Interviewer: The target is the PH domain of Sin1, a subunit of target of rapamycin complex 2 in Schizosaccharomyces pombe: TYQEFLVWKRQPVSFMGRHERLLAIDGEYVHIMPSESKNIFETPKTSSIHAGSIILCKQSKKSPCNFKMIVSKNRETKRYDFEVLSALEAAIIVSRIRALMN

The starting minibinder has 68 residues: NIQRIGRFITRKLHRRGNKEIAKNFQVLRLLYQQETSRKKKAEILAEIIAYIKKHPGAFNSILIELLQ

Backbone model:
Amino acid sequence: TYQEFLVWKRQPVSFMGRHERLLAIDGEYVHIMPSESKNIFETPKTSSIHAGSIILCKQSKKSPCNFKMIVSKNRETKRYDFEVLSALEAAIIVSRIRALMN
Amino acid sequence: NIQRIGRFITRKLHRRGNKEIAKNFQVLRLLYQQETSRKKKAEILAEIIAYIKKHPGAFNSILIELLQ
Repeated sequence: TYQEFLVWKRQPVSFMGRHERLLAIDGEYVHIMPSESKNIFETPKTSSIHAGSIILCKQSKKSPCNFKMIVSKNRETKRYDFEVLSALEAAIIVSRIRALMN
Repeated sequence: NIQRIGRFITRKLHRRGNKEIAKNFQVLRLLYQQETSRKKKAEILAEIIAYIKKHPGAFNSILIELLQ
């Protein structure tokens, strides 16, 4: 079932802060989308990640509102670090993504 | 739809500095979304409505924006 979540994506350089995103889960993909468009001339940039390319998705034990997703693409790995408002929401997202990986 | 409206409210609460209210509102929404019992969903909806009424300073301006 399709579902969207409001998440904050951590940046590799700490002074860049956290970027608000919509994380959408459908039957095959995890989509990372801008949370809003600021003007009509700006095209939203969406990253669509096939579940088959996700090698790890895990909620942080130390910071339960955080979770990570590791994606393998073309022999390279990319790590996504997300924060949500509650540990419950992080657990739900991780459970949904892990269900797609199977 | 109801999911877009709820997300809009949560985002506005968070951006305006009402982070604890945003968290609590989002938790109630998640419990509602996960619940399959019609009776229990109605109970959670009543809790959401009560929570909105408990914090009129945080919610009222957002609700007015939604009507426009």

What is the site like?

Designer: The target offers strands bearing hydrophobic Phe5, Leu6, Trp8 and Leu22 alongside acidic Glu4 and Glu20. Its loops contribute Glu36 and Leu85, and a helix adds Leu88, Glu89 and Ile92. Every structure and outcome here is computed, not measured.

Interviewer: Take residues as the binder's unless assigned to the target. Would p.Gln26Asn + p.Gln33Leu, in helix 2, strengthen the grip?

Designer: The starting design has no reliable placement, so its contacts are unknown. Predicted binding stays roughly where it was with the shorter amide and added leucine.

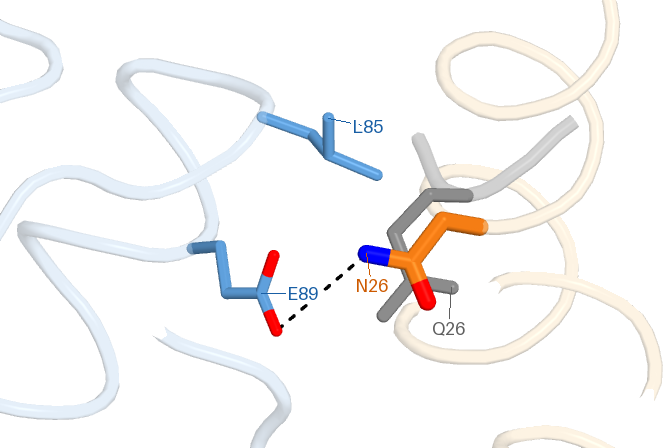
Edit p.Gln26Asn, old side chain gray and new orange, with target Leu85 and Glu89 in blue. These views use one predicted model apiece and draw its polar contacts as dashes; a bond that most other predictions lack is treated as absent in the text.

Interviewer: Does p.Arg15Lys + p.Leu30Ile, in helices 1 and 2, outperform the start?

Designer: No, it is predicted to underperform. Both edits are conservative, and without a dependable pose I can't explain the loss.

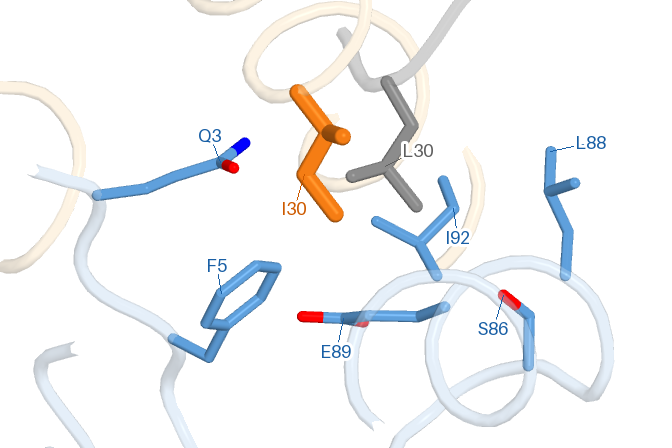
Edit p.Leu30Ile with target Phe5, Leu88, Glu89 and Ile92.

Interviewer: How's binding affected by p.Arg7Tyr + p.Lys19Arg, in helices 1 and 2?

Designer: It isn't, really, in the predictions. The placement remains uncertain.

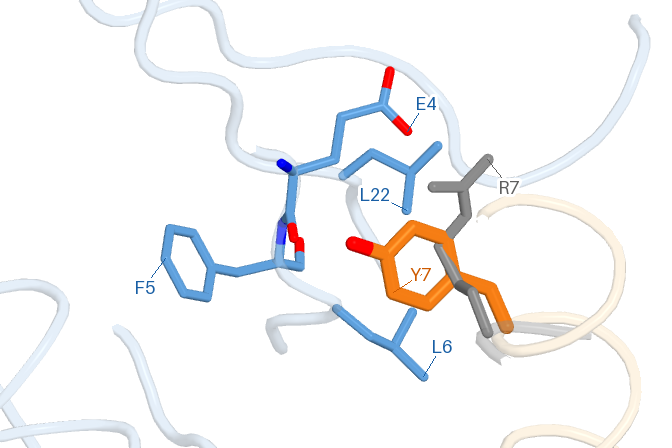
Edit p.Arg7Tyr with target Glu4, Leu6 and Leu22.

Interviewer: Would p.Val27Lys, adding charge to helix 2, tighten the hold?

Designer: No, it weakens the predicted grip, with no trustworthy contacts to show why.

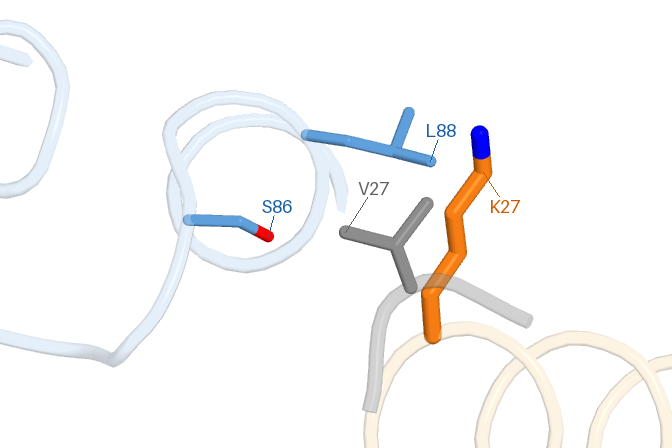
Edit p.Val27Lys with target Ser86 and Leu88.

Interviewer: Does p.Arg7Tyr alone beat the start?

Designer: No, they are predicted to perform alike. Trading this charge for an aromatic ring leaves the pose unresolved.

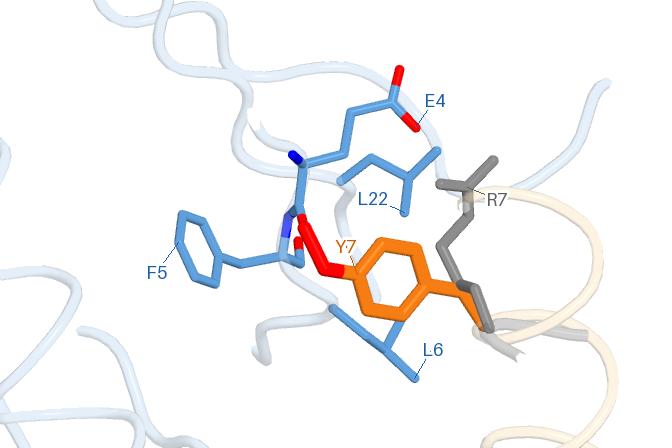
Edit p.Arg7Tyr with target Glu4, Phe5, Leu6 and Leu22.

Interviewer: How's binding affected by p.Arg15His + p.Leu30Val?

Designer: Negatively, by prediction. Both side chains get shorter, but neither can be singled out, and the binder still finds no clear seat.

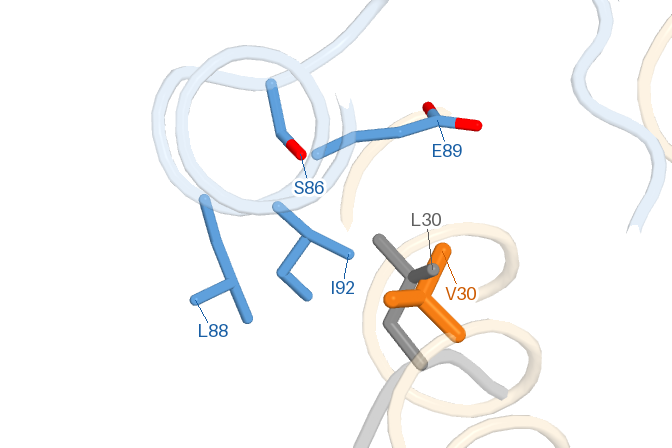
Edit p.Leu30Val with target Leu88, Glu89 and Ile92.

Interviewer: Would p.Gln26Asn + p.Arg29Ser, in helix 2, strengthen the starting design's grip?

Designer: Yes, predicted binding improves greatly, making this the best design so far. A pose emerges, with Asn26 against target Leu85 and Ser29 making no lasting contact. Asn26 brought no gain when paired with Leu33, so removing the bulky, charged Arg29 may matter, alone or together with Asn26.

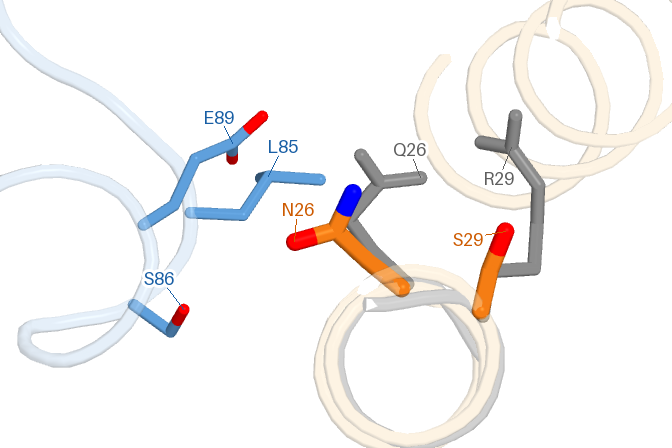
Edits p.Gln26Asn + p.Arg29Ser with target Leu85, Ser86 and Glu89.

Interviewer: In that design, helix 1's His14 rests against target Trp8 and Leu85. Does p.His14Tyr outperform it?

Designer: No, it is predicted to underperform. Tyrosine keeps both contacts and adds a hydrogen bond to target Arg18, but Lys23 loses target Leu85. Perhaps the larger ring shifts neighbouring packing.

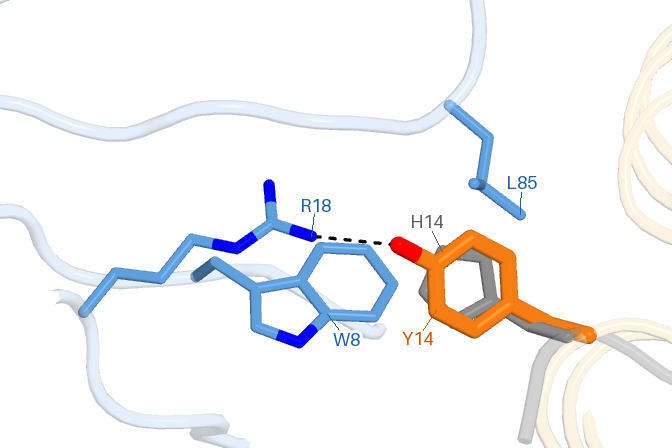
Edit p.His14Tyr with target Trp8, Arg18 and Leu85.

Interviewer: Gln33 only grazes target Gln3. How's binding affected by p.Gln33Leu?

Designer: Hardly at all, as modelled, so the edit is left out this round. Leucine makes the same marginal contact.

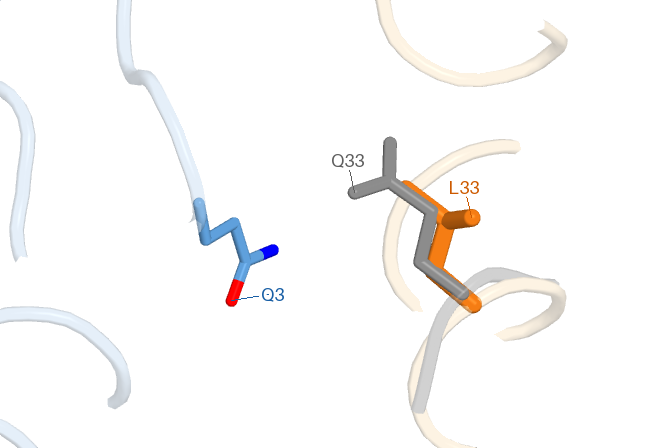
Edit p.Gln33Leu with target Gln3.

Interviewer: His14 meets target Trp8 and Leu85, and helix 2's Gln34 meets target Ile92. Would p.His14Ile + p.Gln34Ser strengthen binding?

Designer: No, the predicted grip weakens. Ile14 keeps both partners, but Ser34 scarcely reaches target Ile92, which Leu30 also loses. Thinner packing there is a plausible cause, though either edit could be responsible.

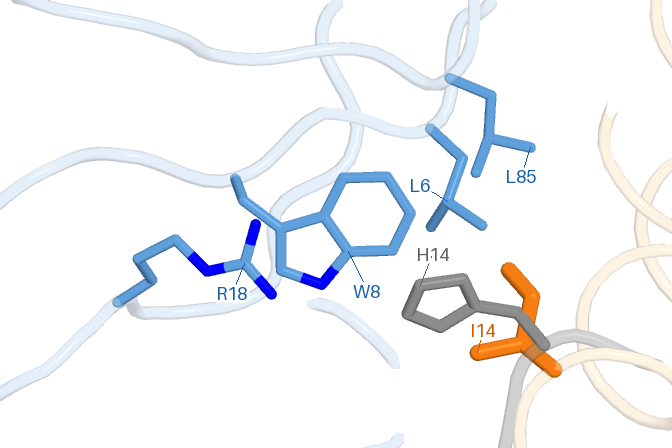
Edit p.His14Ile with target Trp8 and Leu85.

Interviewer: Helix 1's Arg7 lies against target Glu4, Leu6 and Leu22, forming a salt bridge with the glutamate. Does p.Arg7Thr outperform the best design so far?

Designer: Yes, it is predicted to, and it carries forward. Threonine only brushes those residues, so contacts don't explain the gain. A small side chain may let the helix settle more comfortably, which would fit bulky tyrosine's failure to help earlier.

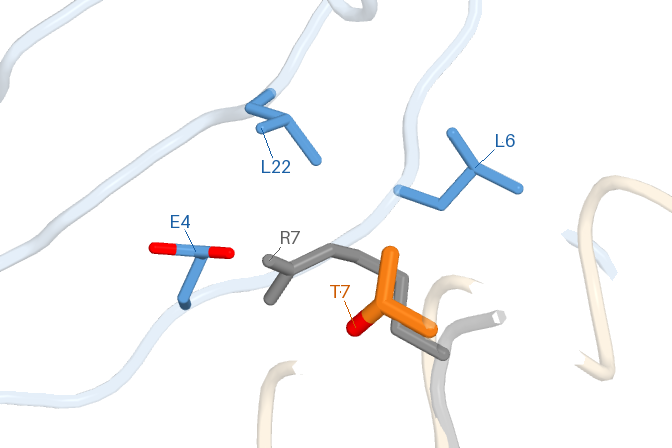
Edit p.Arg7Thr with target Glu4, Leu6 and Leu22.

Interviewer: Leu30 nestles among target Phe5, Glu89 and Ile92. How's binding affected by p.Leu30Ile?

Designer: Negatively, the prediction says. Isoleucine loses target Ile92, suggesting that branching near the backbone fits this patch poorly. The earlier losing pairs containing isoleucine or valine here are consistent with that.

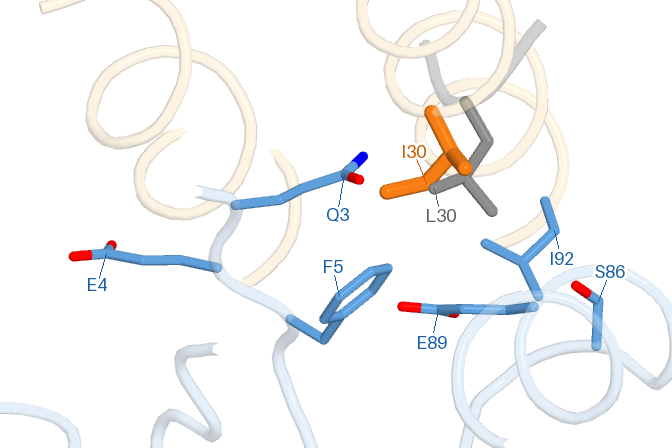
Edit p.Leu30Ile with target Phe5, Glu89 and Ile92.

Interviewer: Helix 1's Arg11 touches target Leu6 and Glu20 and forms a salt bridge with target Glu36. Would p.Arg11Lys improve the grip?

Designer: No, modelled binding weakens. Lysine keeps target Glu20 and hydrogen-bonds to target Ser35, but loses the other two partners. Arginine's reach and broad charged tip probably matter beyond charge alone.

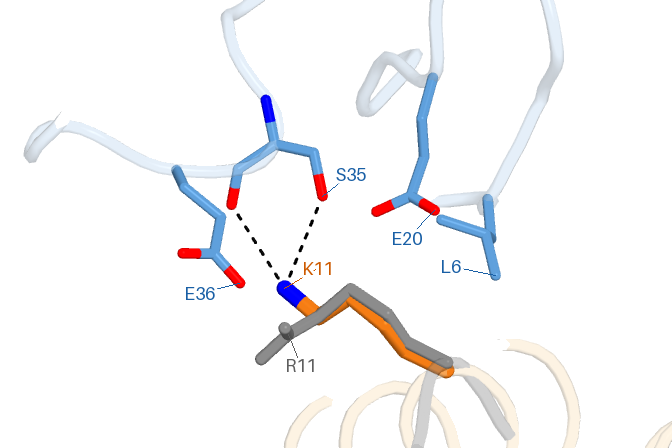
Edit p.Arg11Lys with target Leu6, Glu20, Ser35 and Glu36.

Interviewer: Gln34 leans on target Ile92. Does p.Gln34Met outperform the best design so far?

Designer: No, their predicted binding is alike. Methionine covers the same residue, and its greater hydrophobicity apparently adds little.

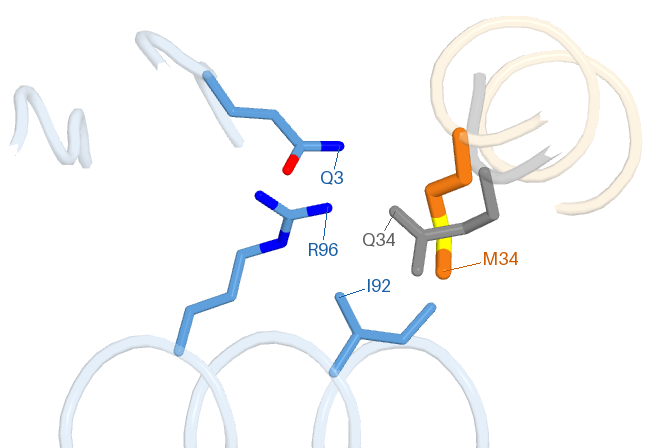
Edit p.Gln34Met with target Gln3, Ile92 and Arg96.

Interviewer: How's binding affected by p.Gln34Tyr at that same contact?

Designer: It isn't appreciably, as computed. Tyrosine keeps target Ile92 and hydrogen-bonds to target Gln3 and Arg96, while Arg11 loses its bridge to target Glu36. Gains and losses may cancel, and Gln34 stays.

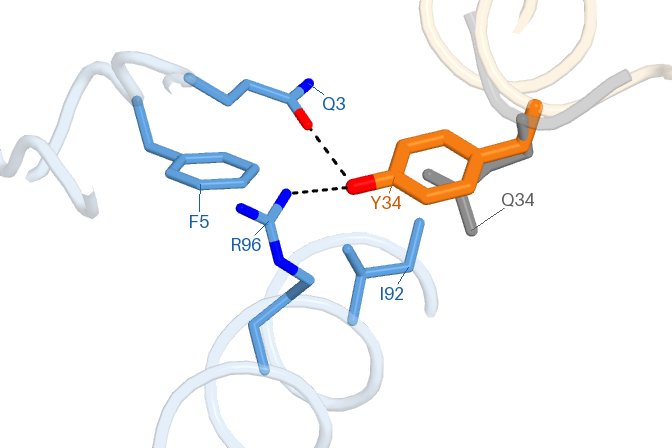
Edit p.Gln34Tyr with target Gln3, Ile92 and Arg96.

Interviewer: The binder's Gln3, in helix 1, touches target Gln3 and hydrogen-bonds to the target backbone at Tyr2 and Glu4. Would p.Gln3Tyr strengthen the hold?

Designer: No, predicted binding stays about level, so glutamine remains. The ring lies along target Tyr2, Gln3 and Glu4 but gives up the bond to the last, possibly an even trade.

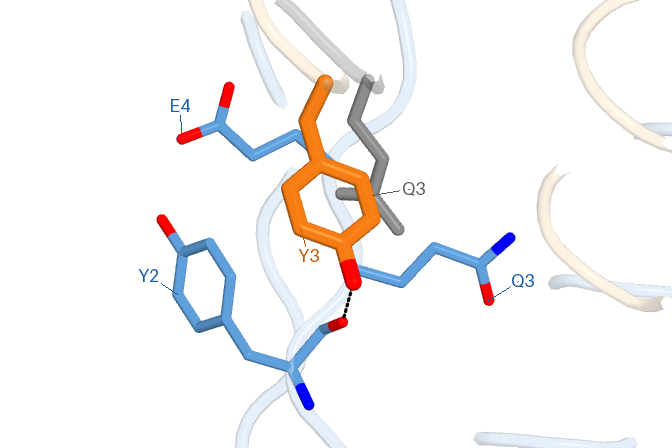
Edit p.Gln3Tyr with target Tyr2, Gln3 and Glu4.

Interviewer: With Thr7 in place, Gln33 still just skims target Gln3. Does p.Gln33Leu outperform this design?

Designer: Yes, slightly, in the prediction, and it is kept. Leucine hardly touches the target either, though Arg4 gains packing against target Glu4. Leucine's preference for helices might help, but it made no difference earlier, so any benefit seems small and dependent on context.

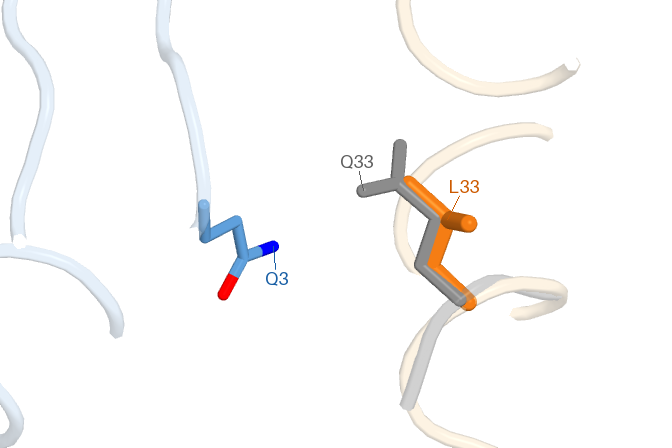
Edit p.Gln33Leu with target Gln3.

Interviewer: Lys54, in helix 3, has no consistent target partner. How's binding affected by p.Lys54Arg?

Designer: Predicted binding is essentially unchanged, and lysine stays. Arginine finds no partner either, probably because this position lies outside the interface.

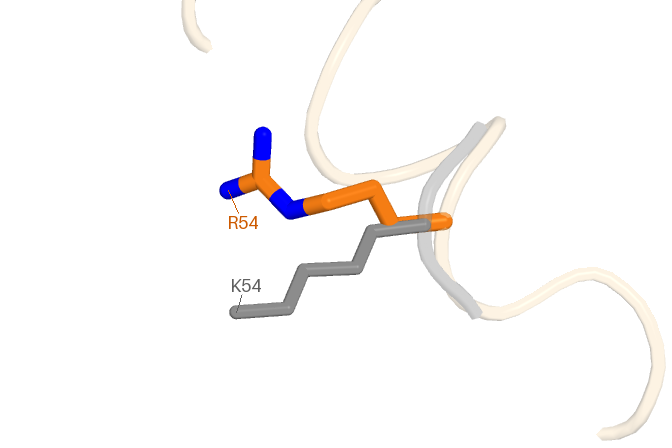
Edit p.Lys54Arg, with no target residue near enough to draw.

Interviewer: Helix 1's Arg4 presses against target Glu4 in a salt bridge. Would p.Arg4Asn strengthen the grip?

Designer: No, it probably weakens predicted binding. Short, neutral asparagine barely reaches that glutamate, and Arg15 loses its bridges to target Glu20 and Glu36. Reduced charge pairing is a likely reason.

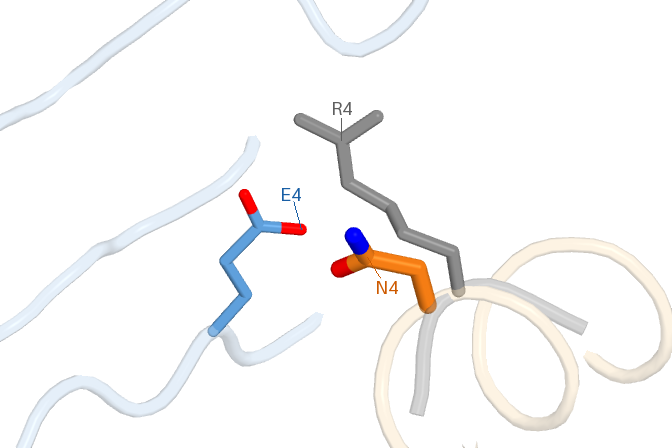
Edit p.Arg4Asn with target Glu4.

Interviewer: Which design comes out best overall?

Designer: The one carrying p.Arg7Thr + p.Gln26Asn + p.Arg29Ser + p.Gln33Leu. It is predicted to bind far better than the start, with moderate confidence in its interface: NIQRIGTFITRKLHRRGNKEIAKNFNVLSLLYLQETSRKKKAEILAEIIAYIKKHPGAFNSILIELLQ

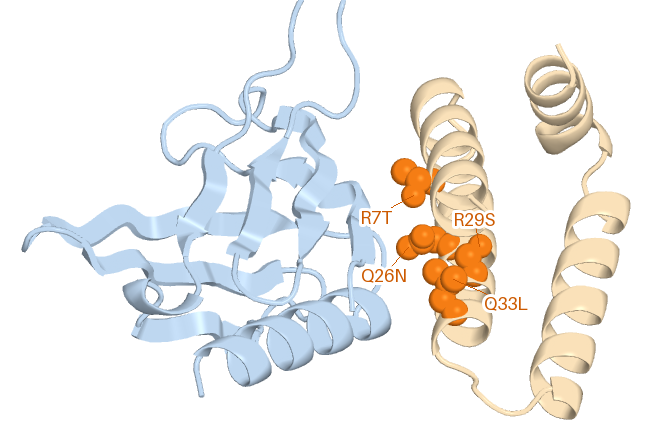
The final complex, target pale blue and binder pale orange, with the edited side chains as orange spheres.

Interviewer: So what does this target want from a binder?

Designer: The predictions favor arginines along helix 1 facing the target's acids: Arg4 at target Glu4, Arg11 at target Glu20, and Arg15 at target Glu20 and Glu36. His14 rests on target Trp8, and the binder's Gln3 bonds to the target backbone, though tyrosine serves about as well there.

On helix 2, they favor Leu30 against target Phe5, Glu89 and Ile92, Leu31 against target Leu88, and Lys23 and Asn26 against target Leu85. Position 34 accepts glutamine, methionine or tyrosine, all long enough to reach target Ile92. They also favor small threonine at 7, Asn26 together with Ser29, and, marginally, leucine at 33.

They argue against lysine at 11 or 27, tyrosine at 14, isoleucine at 30 and probably asparagine at 4. Extra contacts alone do not ensure better predicted binding, and on this surface the shape of a side chain appears to matter even when its charge or hydrophobicity is preserved.